# Side-chain substitutions in a minibinder against a heme-binding protein

The target is a heme-binding protein from Gilliamella apicola.

Target sequence: MKQMDNNYSQIVPINISKMVECVTNLLDDITRQDNNRGIAVAIVDSYGELLVFVAHPYCYPLPRKIAIRKAYTAAILRRGTDLVEQEVKMGNLNLIALNDHNLIASTGGIPIEFDHKVIGGIGVSGLSAQEDLTIAKQLLTLFNDSGLFSKV

Starting minibinder: GYRLEATMYRKPDESEKEYNDAADELIIELARLKHRDKNLPVIIRFKFFPGGKVRIVLETESEENADRLEEFVRKFKEEEGAKIEIEREKLEN

All structures and effects described here are predictions from a structural model, plausible but unverified by experiment.

1. The predicted grip of the N20D, I28V, F48Y variant on the target loosens. On the binder's first helix, D20 lacks the asparagine's hydrogen bond to target Q130, while V28 adds target Q138 to its neighbours K137 and T141. On the second strand, Y48 gains a hydrogen bond to target T134. Placing D20 one turn from binder D24 may crowd negative charge. The starting design remains the running best.

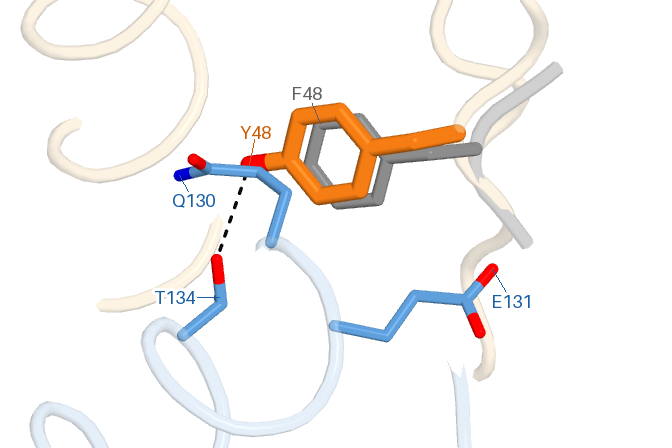
F48Y beside target Q130, E131 and T134, with the old side chain gray, the new one orange and target residues blue. In every panel, a dashed line is a polar contact in that particular model; the description keeps to bonds found in a majority of the models.

2. Following I43V, F46V and F48W, the binder is expected to bind much less tightly, and the model cannot place it reliably. In the running best, these strand residues meet the target: I43 at D29, F46 at E131, T134 and I135, and F48 at Q130 and E131. Shrinking one aromatic site while enlarging the other may spoil the fit.

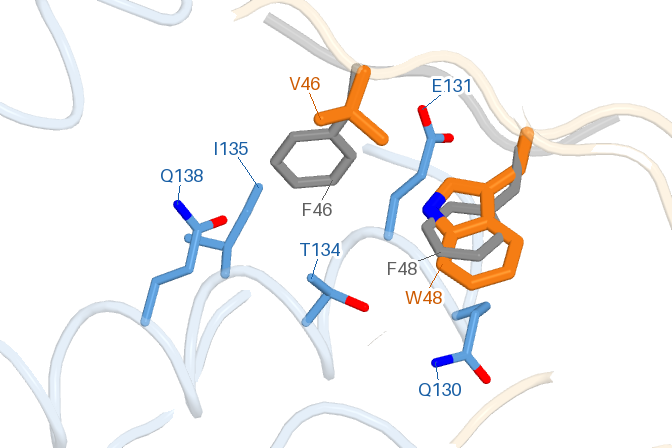
F48W and F46V near target Q130, E131, T134 and I135.

3. D24S, I28V and F48Y together may render the binder more potent at binding, by prediction. S24 trades the aspartate's salt bridge with target K137 for a hydrogen bond, and still touches target T134, though without bonding to it. V28 and Y48 behave as in variant 1, so the difference lies at binder positions 20 and 24. Binder N20 loses its bond to target Q130 here too, suggesting that this bond is dispensable. All three substitutions pass into the new running best.

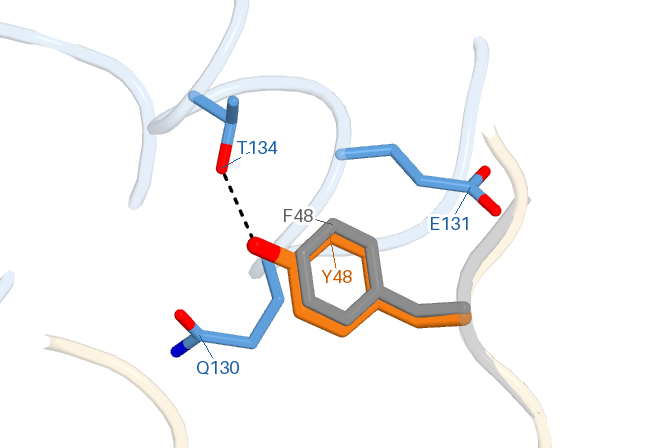
F48Y with target Q130, E131 and T134.

4. The modelled grip of the I27N, R36Y, R45M variant loosens sharply. On the helix, N27 replaces a nonpolar contact with target Q138 by a hydrogen bond involving the backbone, and uncharged Y36 cannot keep the salt bridge to target D145. On the strand, M45 shifts from target Q33 to R32. Binder H35 also loses its hydrogen bond to target S146. Lost charge pairing and nonpolar surface probably outweigh the new bond.

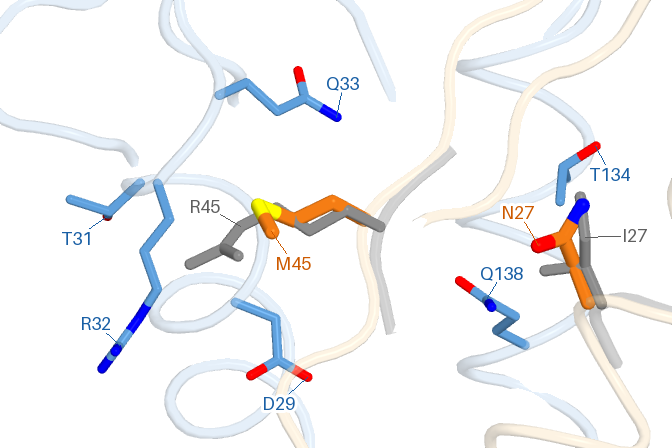
R45M and I27N near target R32, Q33, T134 and Q138.

5. Following N20P, R32D and H35E, the binder is predicted to bind far less tightly, with no dependable bound arrangement. Binder R32 ordinarily pairs with target D145, and H35 lies against it while bonding to target S146. Acids at both positions would be likely to repel D145, and proline may distort the helix beside target Q130.

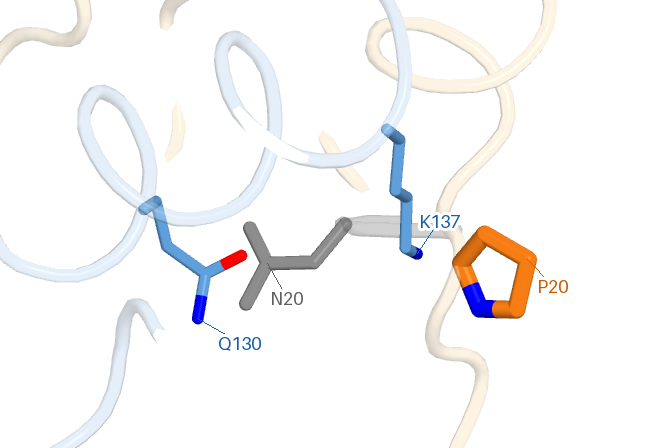
N20P, overlaid on the earlier design's pose, near target Q130 and K137.

6. A31Q, K34I and F46A may render the binder much less potent; the model finds no convincing placement. Glutamine lengthens a helix residue that only grazes target Q138 and L142. Isoleucine cannot supply the salt bridge from binder K34 to target D29, and alanine removes the ring covering target E131, T134 and I135. Any of these could be responsible.

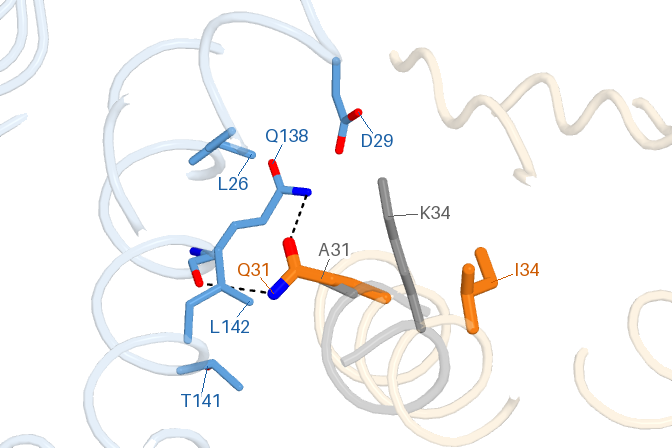
A31Q and K34I near target D29, Q138 and L142.

7. The computed grip of the I27K, V28M, I44E variant weakens greatly, and its position is uncertain. Lysine brings charge to a nonpolar contact with target T134 and Q138, and methionine lengthens the neighbouring side chain. On the strand, glutamate replaces a residue that brushes target D29, where like charges could repel.

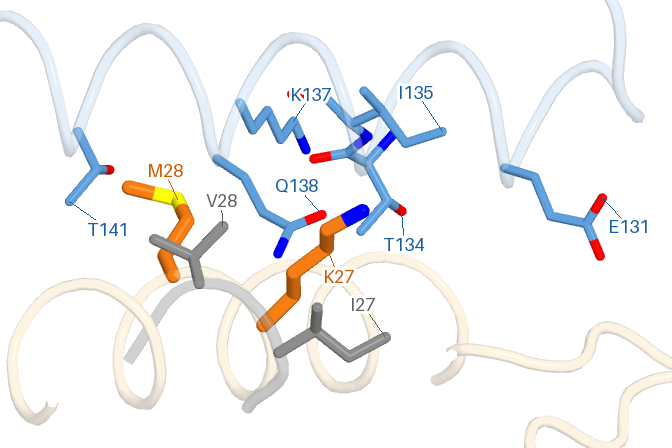
I27K and V28M, overlaid on the earlier design's pose, near target T134, K137, Q138 and T141.

8. Following I27L, V28N and K34N, the binder is expected to hold the target much less tightly, and no reliable complex emerges. L27 stays nonpolar but branches differently. N28 puts an amide where valine rests against target K137, Q138 and T141, and N34 lacks the charge to pair with target D29. Leucine's own effect cannot be separated from these changes.

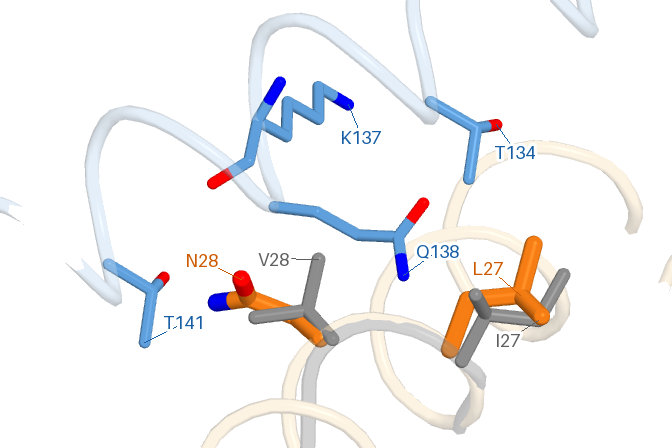
V28N and I27L, overlaid on the earlier design's pose, near target T134, K137, Q138 and T141.

9. R36H, R45K and Y48D are predicted to leave the binder far less potent. H36 reduces the salt bridge with target D145 to a hydrogen bond, and K45 lets go of target Q33. D48 keeps the backbone hydrogen bond to target E131 but loses the bond to T134, and sets an acid beside an acid. Binder S24 and H35 lose their hydrogen bonds as well, suggesting a widespread loosening.

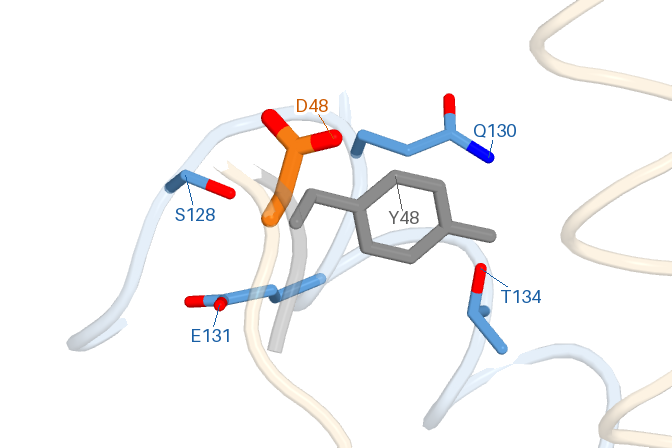
Y48D beside target Q130, E131 and T134.

10. The predicted grip of the I27V, F46M, Y48L variant slackens considerably. V27 keeps the same partners, M46 moves from target I135 toward Q130, and L48 loses the hydrogen bonds to target E131 and T134. Binder S24 switches its bond from target K137 to T134, N20 gains a backbone bond with Q130, and H35 releases S146. Aliphatic chains seem poor replacements for the paired rings.

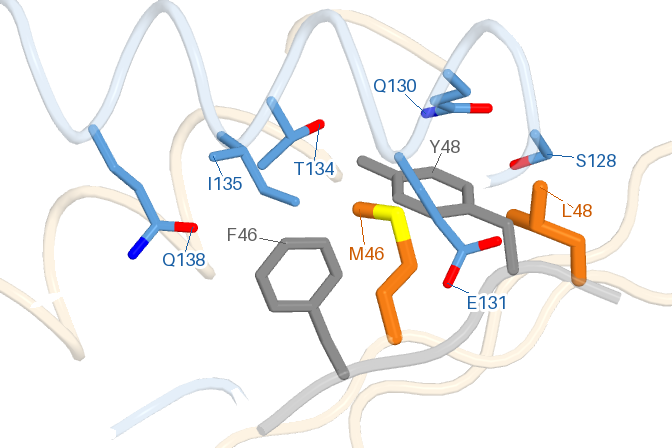
F46M and Y48L near target Q130, E131, T134 and I135.

11. Following S24F, I27L and I43V, modelled binding is far weaker, without a trustworthy placement. Phenylalanine cannot make the serine's hydrogen bond to target K137 and may crowd T134. The conservative changes at binder positions 27 and 43 reshape side chains facing target Q138 and D29, respectively, but neither has been tested alone.

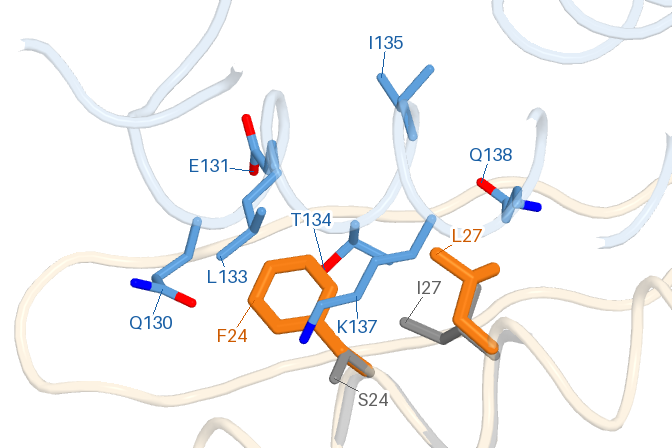
S24F and I27L, overlaid on the earlier design's pose, near target T134, K137 and Q138.

12. V28H, R45N and Y48N may make the binder much less potent, and its modelled position is unreliable. Histidine introduces a polar ring into the valine's site beside target K137 and T141. The asparagines shorten the strand side chains that reach target Q33 and T134, plausibly weakening the strand's hold along with the helix's.

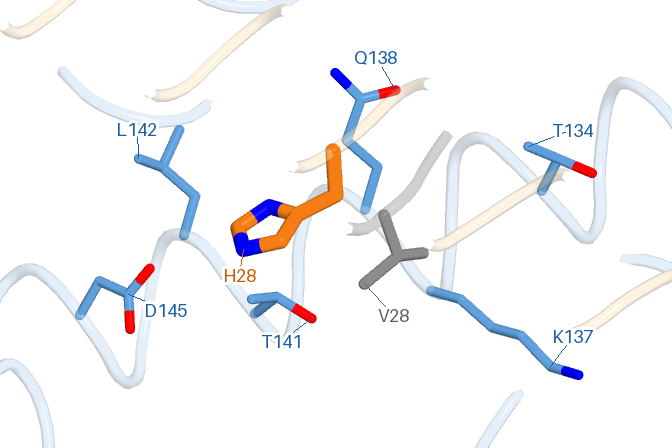
V28H among target K137, Q138 and T141.

13. The grip of the V28Q, A31W, H35R variant is computed to loosen substantially. Q28 loses target T141, and W31 meets only Q138. R35 gains a salt bridge to target D145 but gives up the hydrogen bond to S146. Further along the helix, binder S24 leaves target T134 and K137, and I27 leaves Q138, as though the added bulk props the helix away.

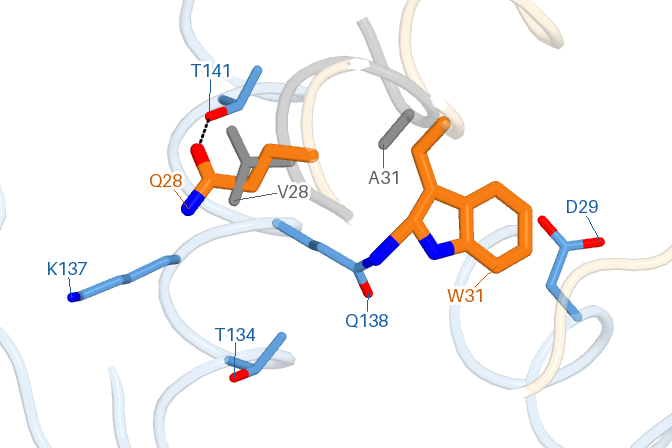
V28Q and A31W near target K137, Q138 and T141.

14. Following S24E, H35Y and Y48Q, the binder is expected to bind much less tightly. E24 forms a salt bridge with target K137 and a hydrogen bond to Q130, and binder F46 gains a backbone bond with target Q33. However, Y35 keeps target L142 while losing D145 and S146, and Q48 loses the bond to T134. The new polar contacts apparently fail to compensate.

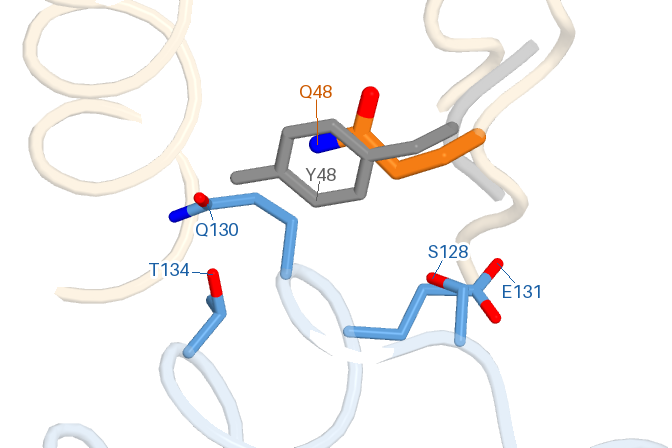
Y48Q beside target Q130, E131 and T134.

15. V28H, K34Y and V42H are predicted to render the binder far less potent, with no well-defined complex. Histidine again occupies the valine's site, Y34 removes the charge paired with target D29, and H42 enlarges a loop residue that skims the same aspartate. As in variants 6 and 8, the loss of binder K34 is a possible cause.

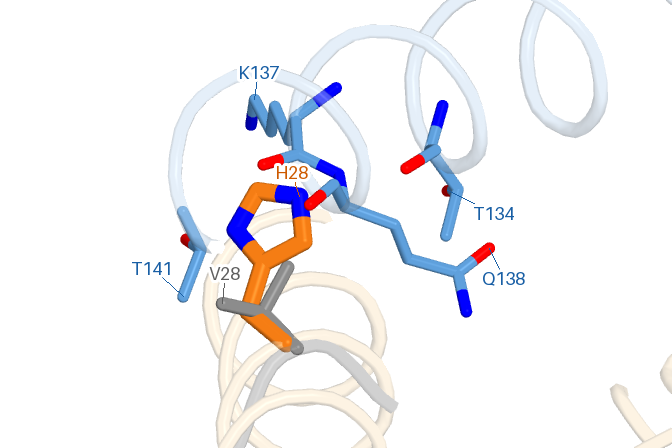
V28H, overlaid on the earlier design's pose, near target K137, Q138 and T141.

16. The predicted grip of the Y19H, N20D, A31T variant tightens. On the helix, position 19 makes no lasting target contact before or after, and D20 still touches target Q130. T31 turns a glancing approach to target Q138 and L142 into firm contact and hydrogen-bonds to Q138, which gains binder F46 as a neighbour and loses V28. Threonine's small size, methyl and hydroxyl offer the likeliest explanation, although its effect is not isolated. Unlike in variant 1, D20 now has a neutral S24 one turn away. All three substitutions are kept.

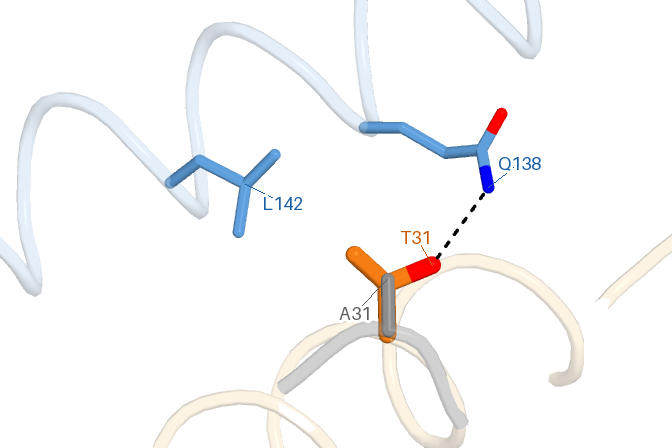
A31T beside target Q138 and L142.

Variant 16 is the best design overall. It carries Y19H, N20D, D24S, I28V, A31T and F48Y, has a confidently modelled interface, and is predicted to bind far more tightly than the starting design.

Final minibinder: GYRLEATMYRKPDESEKEHDDAASELIVELTRLKHRDKNLPVIIRFKYFPGGKVRIVLETESEENADRLEEFVRKFKEEEGAKIEIEREKLEN

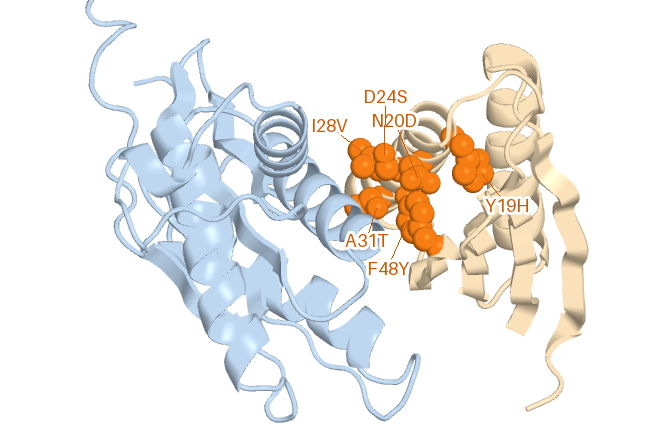
The final complex, with the target pale blue, the binder pale orange and side chains that differ from the start as orange spheres.

The predictions favor a binder whose first helix and second strand together cover the target helix running from Q130 to S146. On the binder helix, they favor compact side chains: serine at 24 for target K137, nonpolar isoleucine and valine at 27 and 28 along target T134 to T141, and threonine at 31 for target Q138 and L142. Beyond these, binder R32 and R36 pair with target D145, K34 pairs with D29, and H35 bonds to S146. On the strand, R45 reaches target Q33, while aromatic F46 and Y48 cover E131 and its neighbours, with the tyrosine bonding to T134.

The predictions disfavor bulky residues at binder positions 24, 28 and 31, polar residues at 27 and 28, acids facing target D29, E131 or D145, and removal of the salt bridges or the strand's rings. Because every variant combines substitutions, these preferences are inferences from groups of changes.